# Editing a minibinder against endoribonuclease YbeY

The target is endoribonuclease YbeY from Chloroflexota.

Target sequence: MKNNIHIDIEENFLKEINKESLTVCAYEALSIGSNSLCSDSISVSITNSEIIKDLNKKYLNNDYATDVLAFPNDLSWNEGIKESFLEDNFNDNGYLGDVFISFEKIIEQSKIYSLSPELELNIILSHGILHLLGYDHYDDNSKNEMDNLTVKVIENLKLDHKKAKISLGSRNE

Starting binder: SEEEEAEALMDEVLELAKEVVEGKREPEEVVEELEVLAEEQEDPILMLNVQQMINRILVRDGRPPRRVKLR

Modelled complex:
């Protein structure tokens, strides 16, 4: 599944982020979350909190910055485009949607949770991708499933999955 | 009003997408026009709507998605 993942990183953060490593993380999350080799395409944007805050306010009617937003390629968020046209012509085309991550929040959270920024970023990217695949945190069972998949991604990346598991278990969403 | 401007934009975006689907225009030409429309928007949600249509068209044409820059 070559080049299924497009990552755009704001210039201010380029020196702090290994794009190739993030691409591998995104690929692992897609593979593990779909329980198969995934050919689906996604777009990931590592950006600042002001852009995320603007998106969150206008899309979810929340007036605060968050670490990650996921915008599925479906009609649940898209206004002004008729559902039948999209279903008839773009259904099953392989584009899952977009993930936006605030790098400023990643740095803040890495300090709060005593994780490296790299580990925190991979956790949050995995979280965003699992949301595109339809996972959620609505109850304890769905949270546990999503956390377990995230820990498995971290383990496959050869990162500190034990730290990730402890940290995720302590987070409320 | 803002609502009328957003509706006009999305109507234009839909018409461009229909032209690609109907084979009347090349995907590359329409994507270039959609990129201009996205860059003209100050509202990040409208920019994202247009960017997602660009990516729908690209992926349908067998190409990888790309990102229209949000400012």
């Amino acid at each position: 599944m070559k080049n299924n993942i497009h990552i755009d990183i704001e210039e201010n953060f380029l020196k702090e982020i290994n794009k190739e490593s993030l691409t591998v993380c995104a690929y692992e999350a897609l593979s593990i979350g779909s329980n198969s080799l995934c050919s689906d395409s996604i777009s990931v944007s590592i950006t600042n909190s002001e852009i995320i805050k603007d998106l969150n306010k206008k899309y979810l009617n929340n007036d605060y910055a968050t670490d990650v937003l996921a915008f599925p390629n479906d009609l649940s968020w898209n206004e002004g485009i008729k559902e039948s046209f999209l279903e008839d012509n773009f259904n099953d085309n392989g584009y899952l949607g977009d993930v936006f991550i605030s790098f400023e929040k990643i740095i803040e959270q890495s300090k709060i949770y005593s994780l490296s920024p790299e580990l925190e970023l991979n956790i949050i990217l995995s979280h965003g991708i699992l949301h595109l695949l339809g996972y959620d945190h609505y109850d304890d069972n769905s949270k546990n499933e999503m956390d377990n998949l995230t820990v498995k991604v971290i383990e496959n990346l050869k990162l500190d999955h034990k730290k990730a598991k402890i940290s995720l278990g302590s987070r409320n969403e | 009003s803002e609502e009328e401007e957003a509706e006009a934009l999305m109507d234009e975006v839909l018409e461009l997408a229909k032209e690609v689907v109907e084979g009347k225009r090349e995907p590359e030409e329409v994507v270039e026009e959609l990129e201009v429309l996205a860059e003209e928007q100050e509202d990040p949600i409208l920019m994202l709507n247009v960017q997602q249509m660009i990516n729908r068209i690209l992926v349908r044409d067998g190409r990888p998605p790309r990102r229209v820059k949000l400012r």

Every structure here is a computed model, and every binding outcome is a prediction rather than a measurement.

## Leu48→Ile + Val59→Leu

Both positions lie in the binder's third helix. Leu48 packs against the target's Phe71, Trp77 and Phe100, and Val59 against its Asn93, Gly94 and Tyr95. Versus the parent sequence, here the starting binder, this variant is predicted to bind worse.

Ile48 trades Trp77 for the target's Leu55, Leu59 loses Gly94, and the binder's Gln52 stops packing against Trp77. Both edits stay greasy, so shape is the likelier problem. Neither is kept.

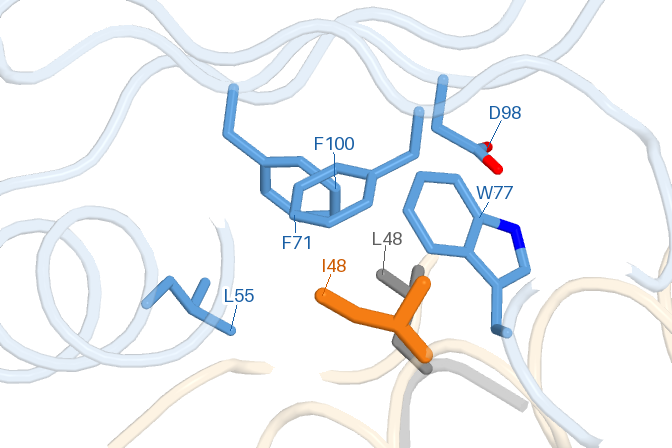
Leu48→Ile near the target's Phe71, Trp77 and Phe100, with the old side chain gray, the new one orange and target residues blue. In every panel, a dashed line is a polar contact in that particular model; the text follows the consensus of the predictions, so the two can differ.

## Leu48→Gln + Asn49→Gln

Leu48 sits among those same aromatic rings, and its neighbor Asn49 rests on the target's Trp77. One would expect this variant to bind more tightly than the parent sequence.

Gln48 keeps Phe71 and Phe100 and adds a hydrogen bond to the target's Asp98, while Gln49 reaches its Glu79. Glutamine plausibly suits a site with a carboxylate beside the rings, since its stem can pack while its amide bonds. Both edits carry forward.

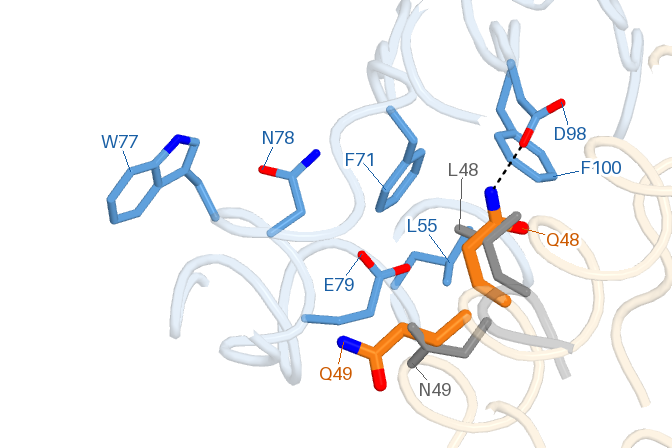
Leu48→Gln + Asn49→Gln with the target's Phe71, Trp77, Glu79, Asp98 and Phe100.

## Val59→Asn + Arg60→Tyr

Near the end of the third helix, Val59 now touches the target's Ser41, Asn93 and Tyr95, and Arg60 lies against its Phe90. The prediction for this pair is weakened binding relative to the parent sequence.

Tyr60 holds Phe90, but Asn59 only grazes the target's Asn91. The binder's Arg56 gains a salt bridge to Asp92 while losing Leu75, Tyr95 and its backbone hydrogen bond to Asn93. The new charge pair apparently cannot repay the lost packing, and the edits are dropped.

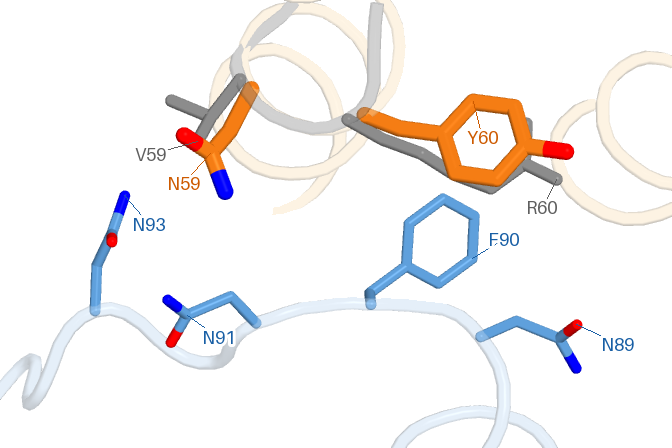
Val59→Asn + Arg60→Tyr near the target's Phe90, Asn91 and Asn93, with the old binder superposed on the new pose.

## Leu14→Glu + Arg67→Gln

Leu14, in the binder's first helix, contacts the target's Ile81 and Leu86. Arg67, in the binder's tail, touches the target's Asp8. Versus the parent sequence, the variant is predicted to bind about equally well.

Glu14 lies against Ile81 and Phe85. Gln67 spreads across the target's His6, Asp8, Ser43, Val44 and Ser45, hydrogen-bonding to Ser43. That gain may offset the cost of placing a charge against hydrophobic residues, or both edits may matter little. The parent sequence stays.

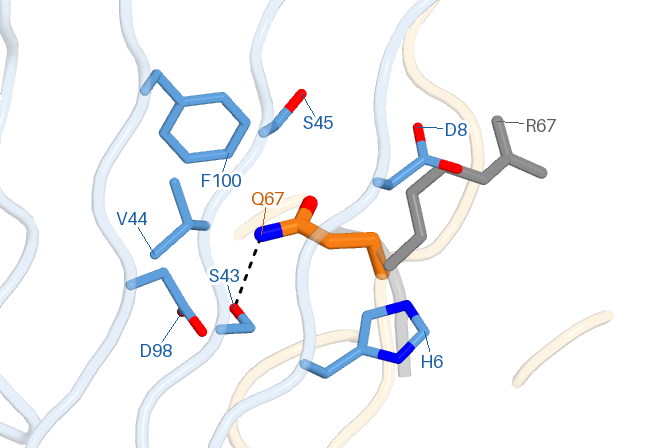
Arg67→Gln beside the target's His6, Asp8, Ser43, Val44 and Ser45.

## Asn55→His + Val59→Ala

The binder's Asn55 and Val59, a helical turn apart, both lean on the target's Tyr95, and Val59 also touches Ser41 and Asn93. This variant would be expected to bind more tightly than the parent sequence.

His55 keeps Tyr95 and hydrogen-bonds to the target's Asp98, while Ala59 retains Asn93 and Tyr95. The binder's Gln52 also gains a hydrogen bond to Tyr95. A ring that both packs and bonds seems well suited here, though the smaller residue at 59 may contribute. Both edits are kept.

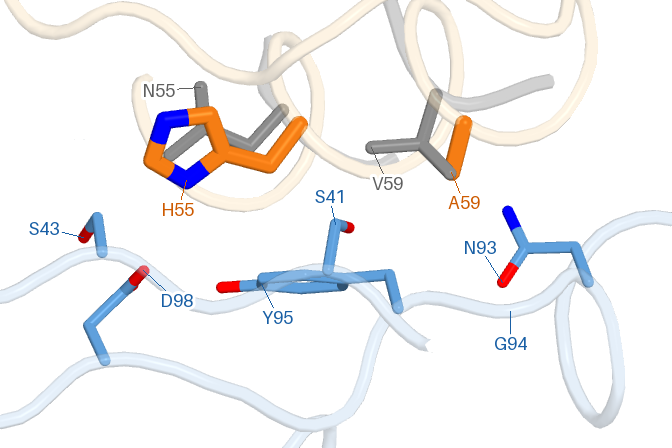
Asn55→His + Val59→Ala with the target's Ser41, Asn93, Tyr95 and Asp98.

## Leu14→Lys + Ala59→Arg + Leu70→Glu

On the target, Leu14 covers Ile81 and Leu86, Ala59 meets Asn93 and Tyr95, and the tail residue Leu70 packs against Ile51 and Phe100. Predicted binding is greatly weakened relative to the parent sequence.

No reliable pose emerges, so there are no new contacts to read. Putting charges on these nonpolar contacts probably costs too much desolvation, but no single edit can be blamed. All are discarded.

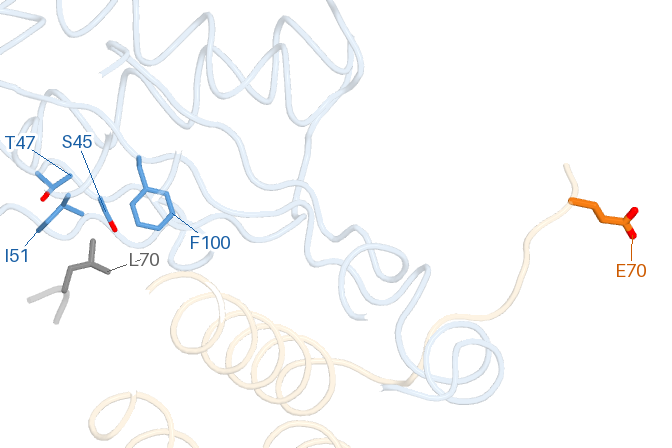
Leu70→Glu near the target's Ile51 and Phe100, with the variant overlaid on the earlier pose.

## Gln48→Phe + Met53→Ile

Gln48 bridges the target's Phe71, Phe100 and Asp98, while Met53, further along the helix, touches its Phe90. Versus the parent sequence, this pair is predicted to bind far worse.

The modeled placement is uncertain. Phenylalanine cannot hydrogen-bond to Asp98 and may crowd the rings, while branched isoleucine may not reach as methionine does. Neither is retained.

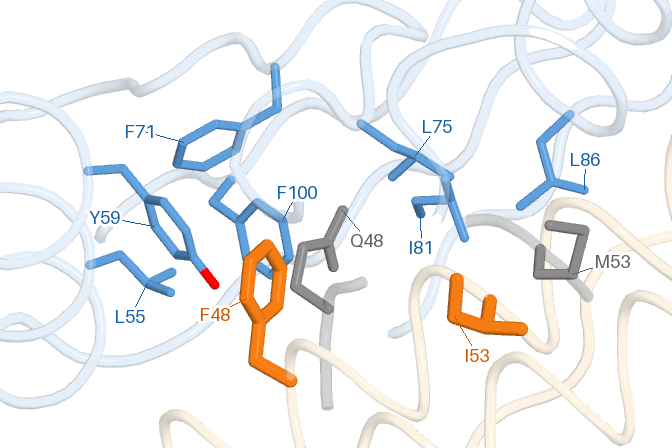
Gln48→Phe + Met53→Ile near the target's Phe71, Leu75, Leu86 and Phe100.

## Gln48→Ile + Gln49→Met

Gln48 hydrogen-bonds to the target's Asp98, and Gln49 now packs against its Trp77 and bonds to that residue's backbone. One would expect this variant to bind much more weakly than the parent sequence.

Ile48 contacts the target's Leu55, Phe71 and Phe100, and Met49 its Leu75 and Trp77. Both hydrogen bonds vanish, as does the one from the binder's Gln52 to Tyr95. Extra hydrophobic contact seems a poor substitute for this polar network, so the glutamines stay.

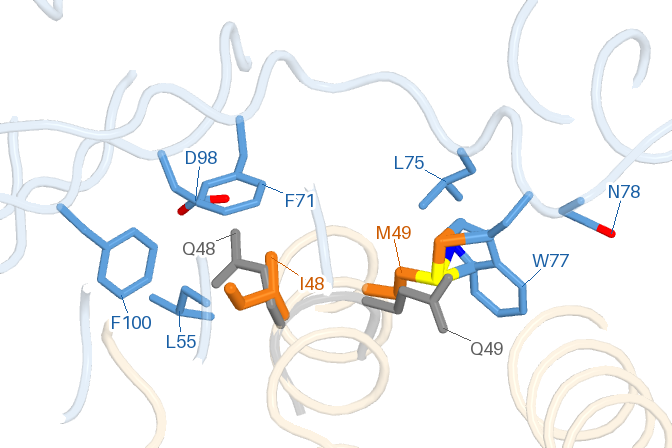
Gln48→Ile + Gln49→Met with the target's Phe71, Leu75, Trp77, Asp98 and Phe100.

## Lys18→Met + Gln52→Ile

Lys18, in the first helix, rests on the target's Phe85. Gln52 hydrogen-bonds to the target's Phe71 and Pro72 backbone and to its Trp77 and Tyr95. The computed verdict is greatly weakened binding relative to the parent sequence.

The binder finds no convincing placement. Isoleucine can make none of Gln52's hydrogen bonds, making it the likelier culprit, although Met18 is not tested alone. Both are dropped.

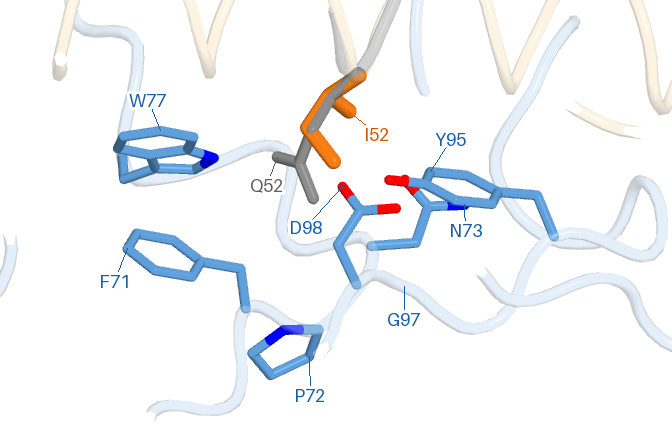
Gln52→Ile near the target's Phe71, Pro72, Trp77 and Tyr95, with the variant overlaid on the earlier pose.

## Met10→Phe + Leu14→Val + Pro65→Gly

Met10 and Leu14 share the target's Ile81, with Leu14 also reaching Leu86. Pro65, in the tail, sits on the target's Asn4, His6 and Ser41. Versus the parent sequence, predicted binding is far worse.

The model yields no trustworthy complex. Swapping side-chain sizes may spoil the first helix's fit, and glycine may loosen a tail that proline stiffens. None carries forward.

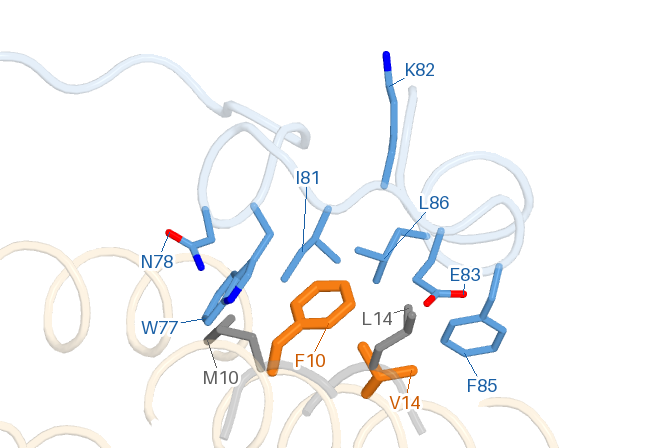
Met10→Phe + Leu14→Val near the target's Ile81, Phe85 and Leu86.

## Gln49→Asn + His55→Asn

These edits restore the starting residues. Gln49 bonds to the backbone of the target's Trp77, and His55 engages its Tyr95 and Asp98. The variant would be expected to bind more weakly than the parent sequence.

The asparagines still touch Trp77 and Tyr95, respectively, but make neither hydrogen bond, perhaps for lack of reach. The binder's Gln52 also loses its bond to Tyr95, and a new one from Arg67 to the target's Ser43 apparently fails to compensate. The parent sequence stands.

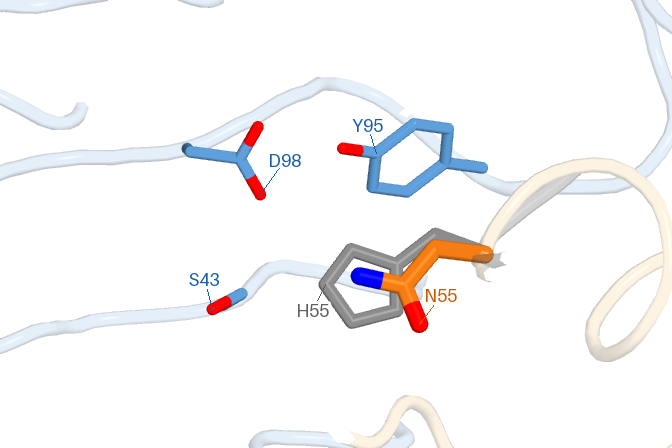
His55→Asn with the target's Ser43, Tyr95 and Asp98.

## Gln51→Asn + Ala59→Val + Arg71→Leu

The binder's Gln51 and terminal Arg71 have no persistent target contact, while Ala59 touches the target's Asn93 and Tyr95. The prediction is improved binding relative to the parent sequence.

Asn51 still makes no stable contact, Val59 touches only Asn93, and Leu71 just brushes the target's Ile51. The binder's His55 exchanges its Asp98 hydrogen bond for one to Ser41 and packs against Ile42 and Ser43. That shift may help, but the edited residues' own contacts do not explain the result. All three are kept.

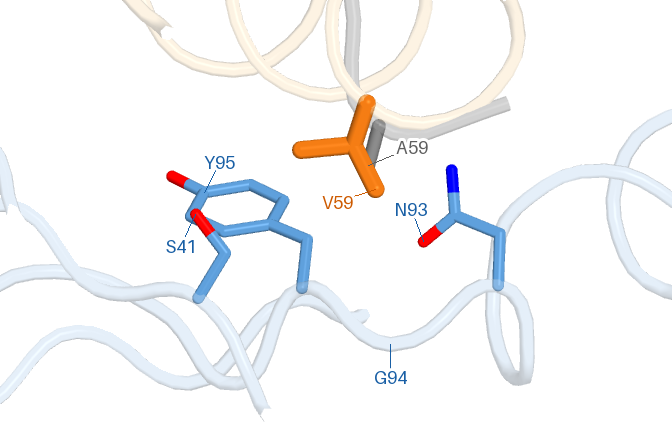
Ala59→Val near the target's Ser41, Asn93, Gly94 and Tyr95.

## His55→Ile + Arg60→Pro

His55 nestles among the target's Ser41, Ile42, Ser43 and Tyr95, and Arg60 lies on its Phe90. Versus the parent sequence, this variant is predicted to bind far worse.

No dependable pose is found. Isoleucine forfeits the Ser41 hydrogen bond, and proline, lacking a backbone NH, may distort the helix end. Both are discarded.

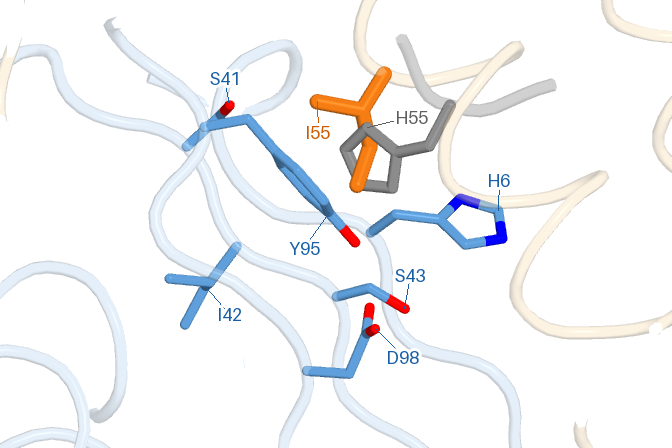
His55→Ile with the target's Ser41, Ile42, Ser43 and Tyr95.

## Pro44→Glu + Ile45→Tyr + Gln48→Asn

At the start of the third helix, Pro44 meets the target's Asp54 and Leu55, and Ile45 its Leu55 and Tyr59. Gln48 links its Phe71, Phe100 and Asp98. One would expect much weaker binding than with the parent sequence.

The docking is unresolved. Glu44 could repel Asp54, Tyr45 could be too bulky, and Asn48 could fall short of Asp98. None is adopted.

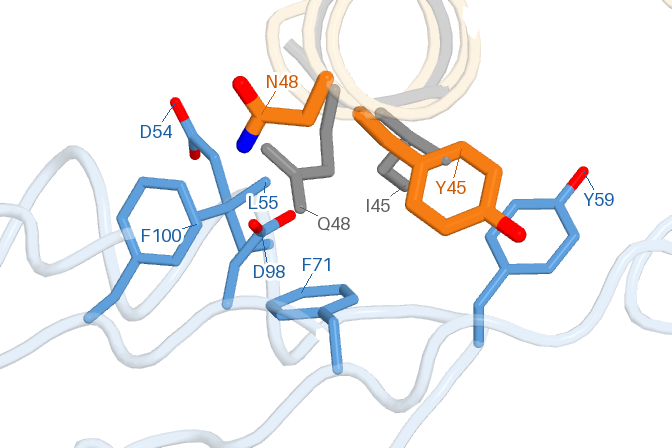
Ile45→Tyr + Gln48→Asn near the target's Leu55, Tyr59, Phe71 and Asp98, with the variant overlaid on the earlier pose.

## Ala17→Glu + Leu71→Ala

Ala17, in the first helix, packs against the target's Phe90, while Leu71 only skims its Ile51. Predicted binding is greatly weakened relative to the parent sequence.

The complex cannot be modeled with confidence. A carboxylate pressed against Phe90 seems more damaging than trimming a marginal contact, though the edits are not separated. Neither is kept.

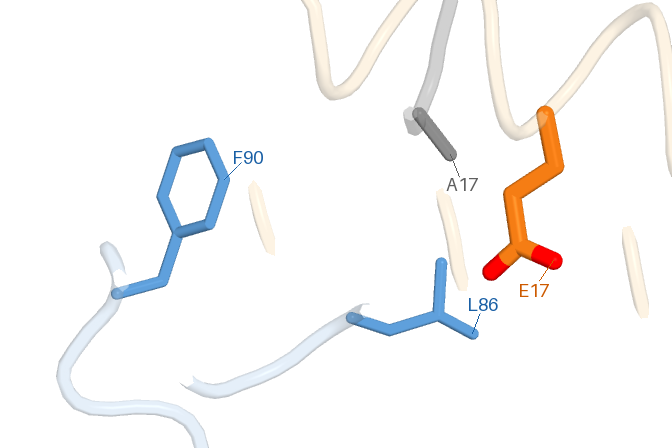
Ala17→Glu beside the target's Leu86 and Phe90.

## What YbeY wants from a binder

The best design carries Leu48→Gln + Asn49→Gln + Gln51→Asn + Asn55→His + Arg71→Leu, with valine back at 59. It has a confidently modeled interface and is predicted to bind far better than the starting binder.

Final binder: SEEEEAEALMDEVLELAKEVVEGKREPEEVVEELEVLAEEQEDPILMQQVNQMIHRILVRDGRPPRRVKLL

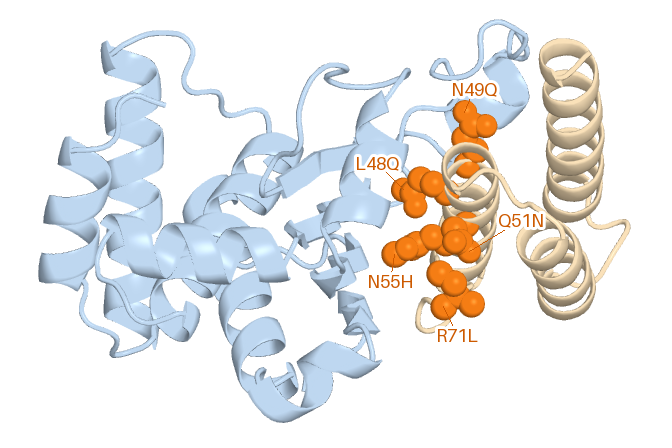
The final complex, with the target pale blue, the binder pale orange and side chains that differ from the start as orange spheres.

Since every variant combines edits, preferences at single positions are inferences. The predictions favor a third helix whose polar side chains both pack and hydrogen-bond. Gln48 links the target's Phe71 and Phe100 to Asp98, Gln52 bonds to its Phe71–Pro72 backbone, Tyr95 and Asp98, and His55 fits between its Ser41 and Tyr95. Arg56, never edited, bonds to the target's Asn73 and Asn93. Glutamine accompanies the better predictions at binder position 49, as does alanine or valine at 59.

Around this center, the models favor nonpolar packing. The binder's Ala17, Val21, Met53 and Ile57 gather around the target's Phe90, with Leu14 on its Ile81 and Leu86. Pro44, Ile45 and Leu70 cover the target's Ile51, Leu55 and Tyr59, and Pro65 holds the tail against its Asn4 and His6.

The predictions argue against hydrophobic replacements for the binder's Gln48, Gln52 or His55, and against proline within the third helix or glycine at 65. New charges at packed positions also look risky, although Glu14 is tolerated alongside Gln67. What the models favor is nonpolar cover for the target's rings that leaves the hydrogen bonds between them intact.